# Nanobody variants against a LytTr DNA-binding domain-containing protein from Chitinophaga

Target sequence: MKEGILIFTKNGIHEVVFYEEIIYITVQKHYILLKLTDGRSLPAKYSLKQIEKQLPPNIFFRTHRNYIVSLRCIKSVGADTIIVKGGDEILLTQEIRKSFFNLFTVIGSGENEGARDGISPPRDRISPPRALSSKPPQNPS

Starting nanobody: DVQLVESGGGLVQPGGSLRLSCAASESGNGKYIMAWYRQGPGEQRELVAVIDDDGDPFYADSVKGRFTISRDNAKNMVYLLMSNLRPEDTAVYYCNRNDGGPWGQGTQVTVSS

Computed backbone of the complex, before any changes:
Amino acid sequence: MKEGILIFTKNGIHEVVFYEEIIYITVQKHYILLKLTDGRSLPAKYSLKQIEKQLPPNIFFRTHRNYIVSLRCIKSVGADTIIVKGGDEILLTQEIRKSFFNLFTVIGSGENEGARDGISPPRDRISPPRALSSKPPQNPS
Amino acid sequence: DVQLVESGGGLVQPGGSLRLSCAASESGNGKYIMAWYRQGPGEQRELVAVIDDDGDPFYADSVKGRFTISRDNAKNMVYLLMSNLRPEDTAVYYCNRNDGGPWGQGTQVTVSS
Repeated sequence: MKEGILIFTKNGIHEVVFYEEIIYITVQKHYILLKLTDGRSLPAKYSLKQIEKQLPPNIFFRTHRNYIVSLRCIKSVGADTIIVKGGDEILLTQEIRKSFFNLFTVIGSGENEGARDGISPPRDRISPPRALSSKPPQNPS
Repeated sequence: DVQLVESGGGLVQPGGSLRLSCAASESGNGKYIMAWYRQGPGEQRELVAVIDDDGDPFYADSVKGRFTISRDNAKNMVYLLMSNLRPEDTAVYYCNRNDGGPWGQGTQVTVSS
């Protein structure tokens, strides 16, 4: 089982990023950007499609054409977004929403009409806050 | 032992320009990938630009076309030329080796509307 990502550099000082350090991965043109728990963002020349195939699917999940999230860094799930450690909002498409919920034990399903529930997942049927912070660090491409 | 010191910030009107400087305390900084970050009021620190050891730049979409990162390895300097500044560019700007090292004090840029 792999421990993380090794990014080769031209200067011979290669970068090691362990999976637990990654909050999410996004894309900007020809680069992926690794958003890390210590506040860094690491660009690497690679595609989101390629890295998705190499990442462990029990830890990382593609939520949008422009985002892969670490399941371990999720704080809450709203209508169209996921709020992660650090407060960033990650897009979650409606098409993928059901598959995403299947990764969790669900309590108080919001899928049932008329059901009053305990709370599950977060009580986010209220519209996402308009100002948690700006959208992810840059506009998706 | 290496210290990075940011300078060149200030108050500027929208549409104006500033050049930030990052001075390294030791020679040899040219072999490292260098980055500029910024942190606005109440926001998380975000990546602005990266320059690799070959001088090839990367820019965040929010600043592409307006900011230019460069380096002068002989002087152990990294620069960020900021043009066409907007109020949303208001932040403390930091340079870093992007290697997990400590952050400096940064330099304040304020763009008043």

Numbering runs sequentially along each chain and follows no antibody scheme. All structures and binding effects described here were computed, not measured.

The site on this LytTr protein consisted of β-strands and their adjoining loops. From the nanobody's CDR2, Phe58 lay against target Gln28, Tyr31, Leu33 and Pro43, while Asp54 and Asp56 paired with target Lys10 and Lys45. Framework Tyr37 and CDR3 Asn98 hydrogen-bonded to the target strand carrying Arg40 and Ser41. Each variant was built on and compared with the template, the best design up to that point.

1. What D56N/G100V did to predicted binding was weaken it greatly. Binder Asp56 had formed a salt bridge with target Lys45, and Gly100 had grazed target Asp38 and Arg40. The variant could not be placed reliably, so either the lost charge or the branched valine may have been responsible.

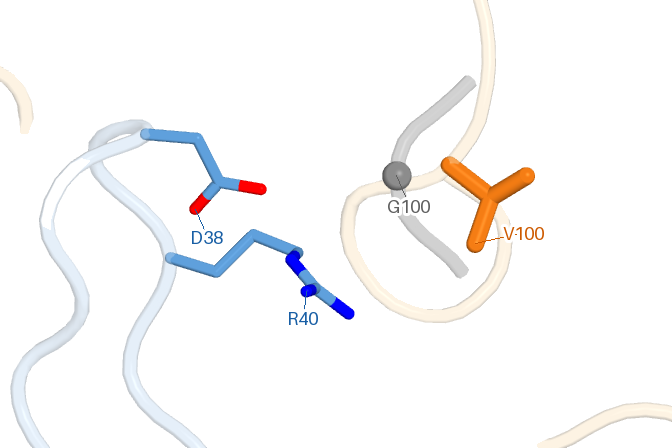
G100V near target Asp38 and Arg40, overlaid on the template's pose, with the old residue gray, the new one orange and the target blue. Here and below, any dashes link polar atoms that lie close in one sampled model; only those that persist from model to model count as bonds in the text.

2. For D56W/P57Y/F58V, the computed result was weaker binding. The swaps removed the acid facing target Lys45, a proline skimming target Tyr31, and the ring covering the patch around target Leu33. No dependable pose emerged, and the three effects could not be separated.

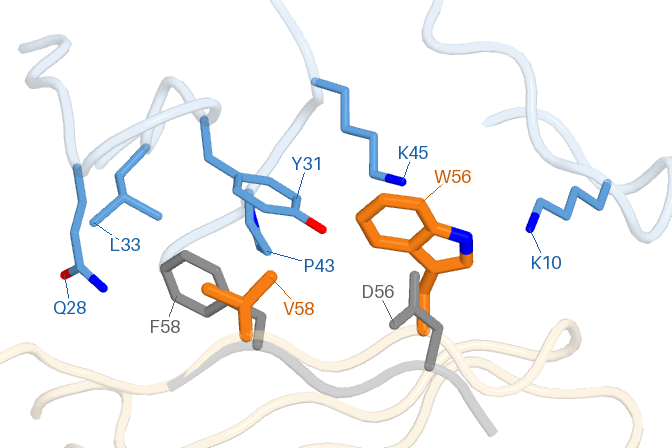
F58V and D56W overlaid on the template's pose, with target Gln28, Tyr31, Leu33, Pro43 and Lys45.

3. The D99W variant's modelled grip on the target was looser than before. Binder Asp99 had only brushed target Arg40, so there was little contact to lose. The bulky indole may have been hard to accommodate, but its placement was too uncertain to tell.

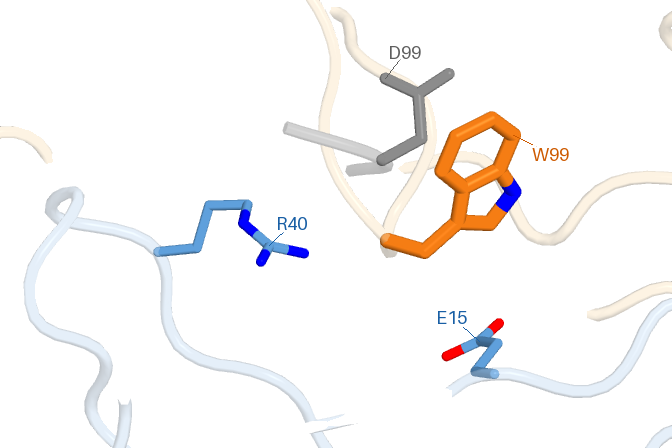
D99W beside target Glu15 and Arg40.

4. Once D52N/D99Q was in the sequence, predicted affinity was higher, and this became the template. The pose shifted, and binder Gln99 hydrogen-bonded to the backbone of target Ile13 while resting against Ile13 and Glu15. A longer, neutral amide plausibly suited that acidic neighbour better than aspartate. Binder position 52 made no lasting contact before or after, though a contribution from it could not be excluded.

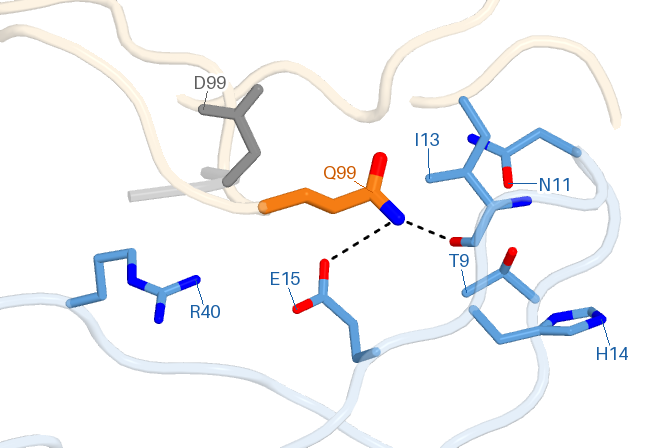
D99Q among target Ile13, His14, Glu15 and Arg40.

5. The affinity predicted for I33L/F58L trailed that of the template. Binder Ile33 had leaned on target Thr9, whereas its replacement only grazed target Pro43. Binder Leu58 kept target Gln28 and Tyr31 but gave up Leu33 and Pro43. The pose moved, and framework Asp61 lost its hold on target Gln28.

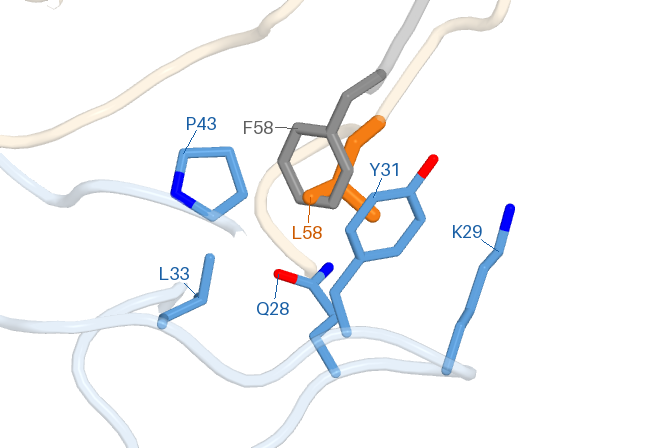
F58L with target Gln28, Tyr31, Leu33 and Pro43.

6. The computed outcome of F58I was a loss in binding strength. Isoleucine retained target Tyr31 and Pro43 but not Gln28 or Leu33, and as the pose shifted, binder Asp61 lost part of its contact with target Gln28. This single swap suggested that a smaller aliphatic side chain could not span the patch as the flat ring did.

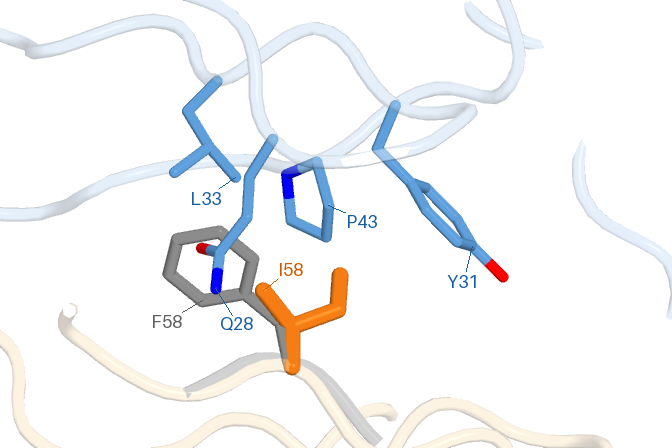
F58I with target Gln28, Tyr31, Leu33 and Pro43, the template overlaid on the variant's pose.

7. Y32F/I33K was predicted to weaken binding. Binder Tyr32 had packed against target Ile13, which phenylalanine scarcely reached. Binder Lys33 exchanged isoleucine's contact with target Thr9 for a salt bridge to Glu15. The new ion pair apparently did not repay the lost packing, perhaps because charges are costly to strip of water.

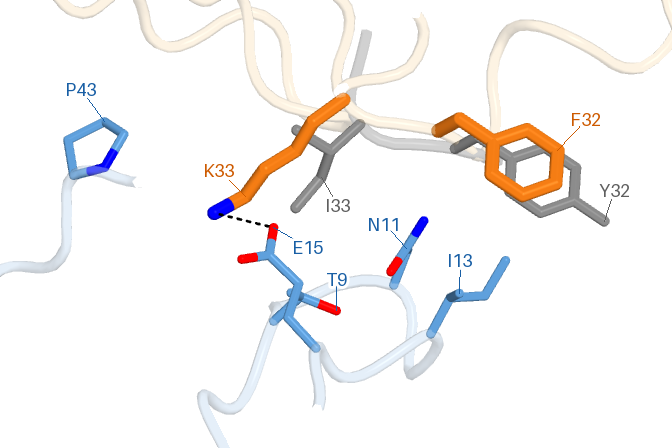
I33K and Y32F with target Thr9, Asn11, Ile13 and Glu15.

8. Computation gave G101S tighter binding, and it was carried forward. Neither glycine nor serine held a steady contact, so the effect was presumably indirect, through the shape of CDR3. Binder Asn98 gained packing and a hydrogen bond with target Glu15, and Gln99 gained a backbone hydrogen bond to target Arg40. In exchange, they lost their respective bonds to the target backbone at Ser41 and Ile13.

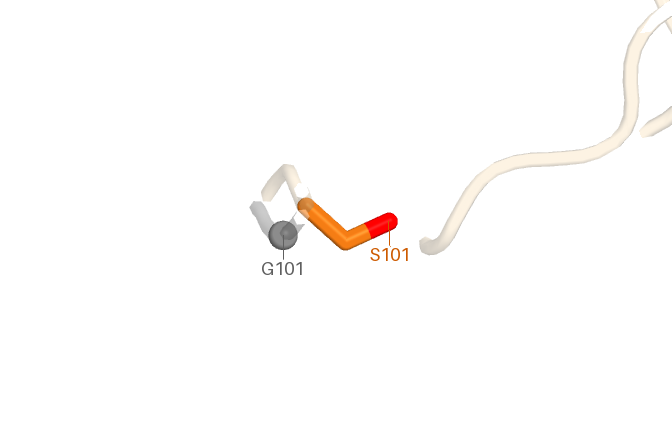
G101S, with no target residue near enough to be drawn.

9. The D53Q/G100Q variant's predicted grip was far looser than the template's. Binder Asp53 had nestled against target Lys10 and Asn11, hydrogen-bonding to the latter's backbone, while Gly100 sat at the edge of target Arg40. Both replacements were longer and may not have fitted, but there was no trustworthy pose to confirm this.

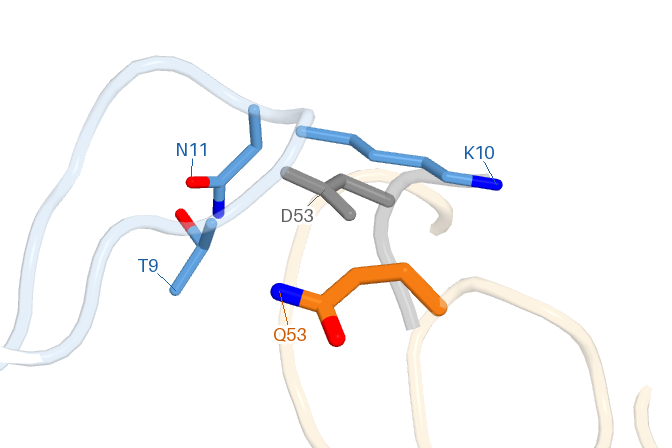
D53Q beside target Thr9, Lys10 and Asn11.

10. With D56L/F58L/Y59D in the sequence, expected affinity was much lower. In the template, Asp56 only skimmed target Tyr31, Phe58 covered its usual patch, and the Tyr59 backbone bonded to target Gln28. The variant had no well-defined placement. Losing the ring probably hurt again, though the other swaps may have added to the cost.

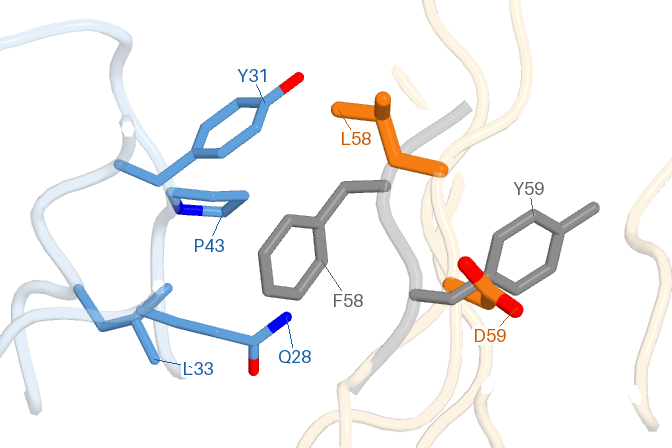
F58L and Y59D overlaid on the template's pose, with target Gln28, Tyr31, Leu33 and Pro43.

11. The modelled affinity of I33P/N52F/D56E far exceeded that of the template, which it replaced. Where binder Asn52 had made no stable contact, Phe52 lay against target Tyr31 and Pro43, extending the nonpolar surface covered by Phe58. Binder Glu56, one methylene longer than aspartate, hydrogen-bonded to target Tyr31 and formed a salt bridge with Lys45. Binder Pro33 touched target Thr9 more lightly than isoleucine had, and Lys31 lost its backbone bond to target Asn11. The CDR2 contacts seemed the likeliest source of the gain, but no swap was tested alone.

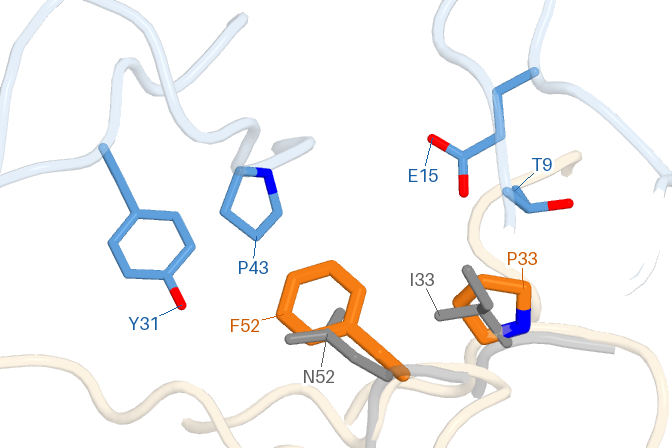
I33P and N52F with target Thr9, Glu15, Tyr31 and Pro43.

12. The predicted outcome of E56D/Q99E was a large loss of binding. Shortening binder residue 56 removed its bonds to target Tyr31 and Lys45. Binder Glu99 lost the hydrogen bond that glutamine made to the target Ile13 backbone in this template, and it set a negative charge against target Glu15, whose bond to binder Asn98 also disappeared. Poor reach and charge repulsion may both have counted.

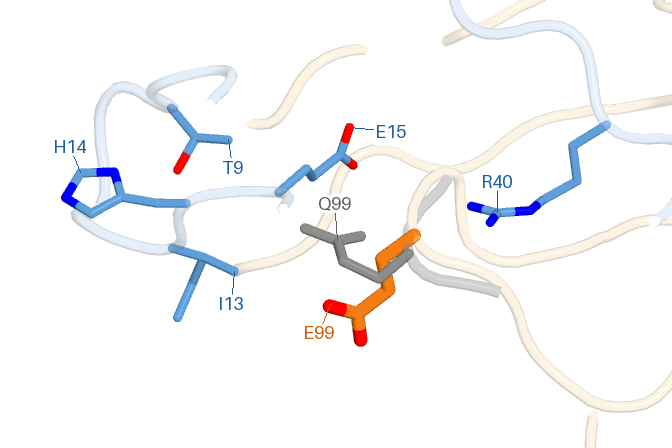
Q99E among target Ile13, His14, Glu15 and Arg40.

13. F58W left predicted binding about as it was, and the template kept phenylalanine. Tryptophan covered the same target residues, consistent with this patch accepting either aromatic ring. Elsewhere, binder Trp103 picked up target Gly39, while Gln99 lost its backbone bond to target Arg40.

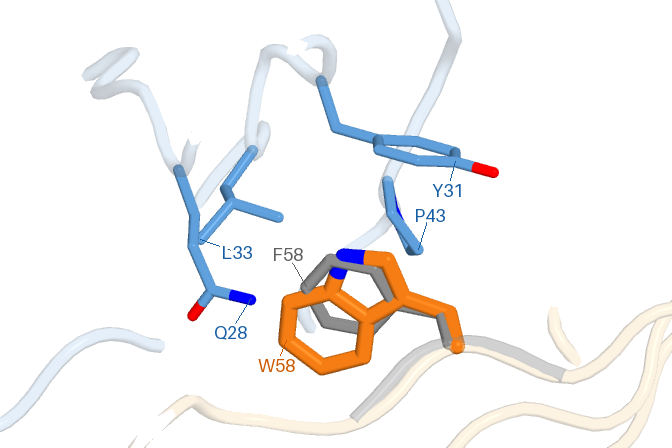
F58W with target Gln28, Tyr31, Leu33 and Pro43.

14. Binding computed for K31W/Y32I/N98W was much weaker. Binder Lys31 and Tyr32 had both rested on target Ile13, whereas their replacements met Asn11, the isoleucine only faintly. Binder Trp98 packed against target Ile7, Thr9 and Leu42 but lacked asparagine's hydrogen bond to Glu15. The added nonpolar bulk seemingly could not make up for those losses.

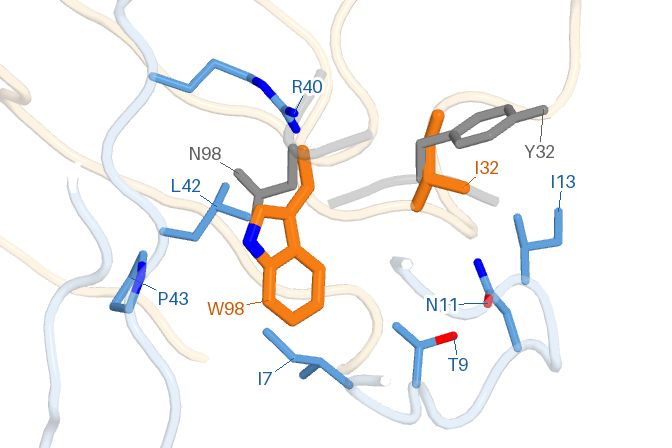
N98W and Y32I with target Ile7, Thr9, Asn11, Ile13 and Leu42.

15. The G100N variant's modelled hold on the target was far looser. Like glycine, asparagine hardly met the target, but neighbouring binder Asn98 lost its contacts with target Glu15, and Gln99 its backbone bond to target Arg40. A salt bridge gained between binder Asp54 and target Lys10 did not compensate. Glycine probably allowed a backbone conformation that positioned these CDR3 neighbours.

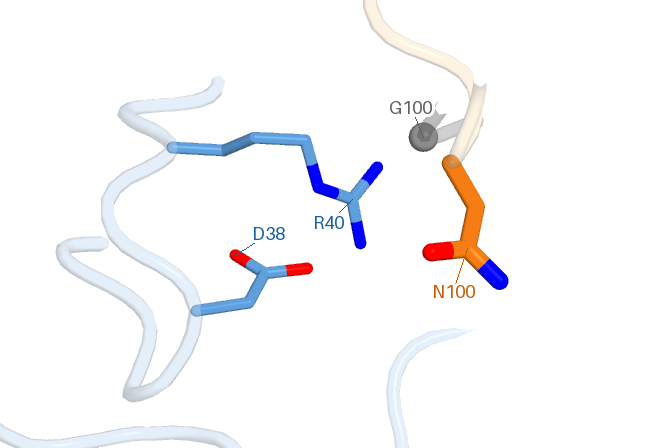
G100N near target Asp38 and Arg40.

16. Once K31N/Q99W/G100D was introduced, predicted affinity was much lower. The nanobody adopted a different pose, with Asn31 losing lysine's contact with target Ile13. Binder Trp99 left target Ile13, Glu15 and Arg40 for Tyr31, Pro43 and Ala44, while binder Asp100 landed on target Thr9 and Lys10. These contacts belonged to a rearranged interface and did not single out any swap.

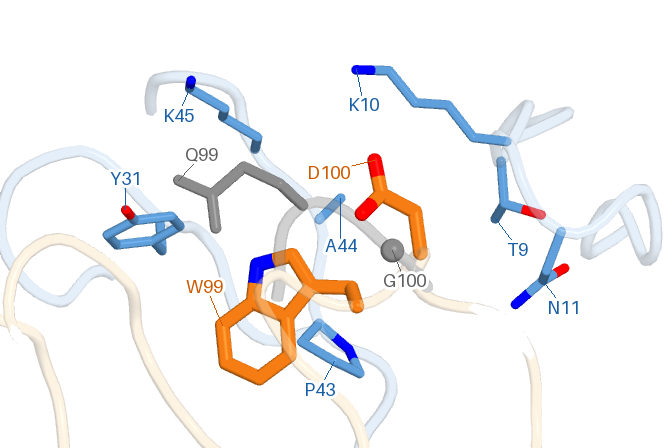
Q99W and G100D with target Thr9, Lys10, Tyr31, Pro43 and Ala44, the template overlaid on the variant's pose.

The best design overall was variant 11, carrying I33P/D52F/D56E/D99Q/G101S relative to the start. It was predicted to bind far better than the starting nanobody, with a confidently modelled interface.

Final sequence: DVQLVESGGGLVQPGGSLRLSCAASESGNGKYPMAWYRQGPGEQRELVAVIFDDGEPFYADSVKGRFTISRDNAKNMVYLLMSNLRPEDTAVYYCNRNQGSPWGQGTQVTVSS

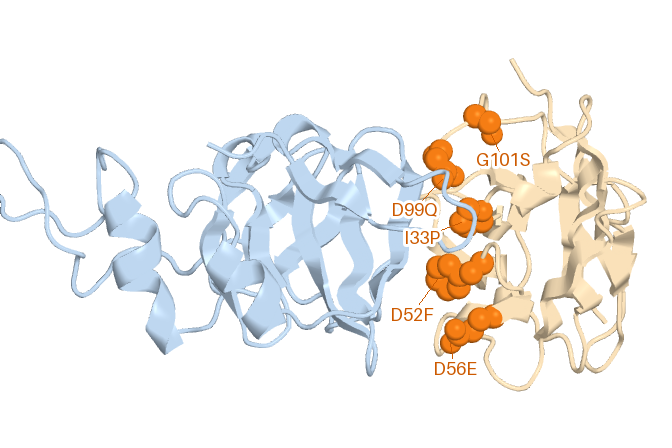
The whole final complex, with the target pale blue, the binder pale orange and the side chains that differ from the start as orange spheres.

In CDR2, the predictions favored an aromatic ring at binder position 58, phenylalanine or tryptophan, to span target Gln28, Tyr31, Leu33 and Pro43. They also favored a second ring at 52 and a glutamate at 56 long enough to reach target Tyr31 and Lys45, both introduced together with Pro33. In CDR3, they favored neutral amides at 98 and 99 beside target Glu15 and Arg40, followed by glycine at 100 and serine at 101. The best design also retained binder Lys31 and Tyr32 on target Ile13, Asp53 on target Lys10 and Asn11, and the unvaried framework contacts of Tyr37, Leu47 and Asp61.

The predictions disfavored smaller aliphatic residues at binder position 58, tryptophan at 99, and every variant that replaced Gly100. Acids at 99, tryptophan at 98 and swaps that loosened the packing on target Ile13 also looked unfavorable, although that evidence came from combined swaps.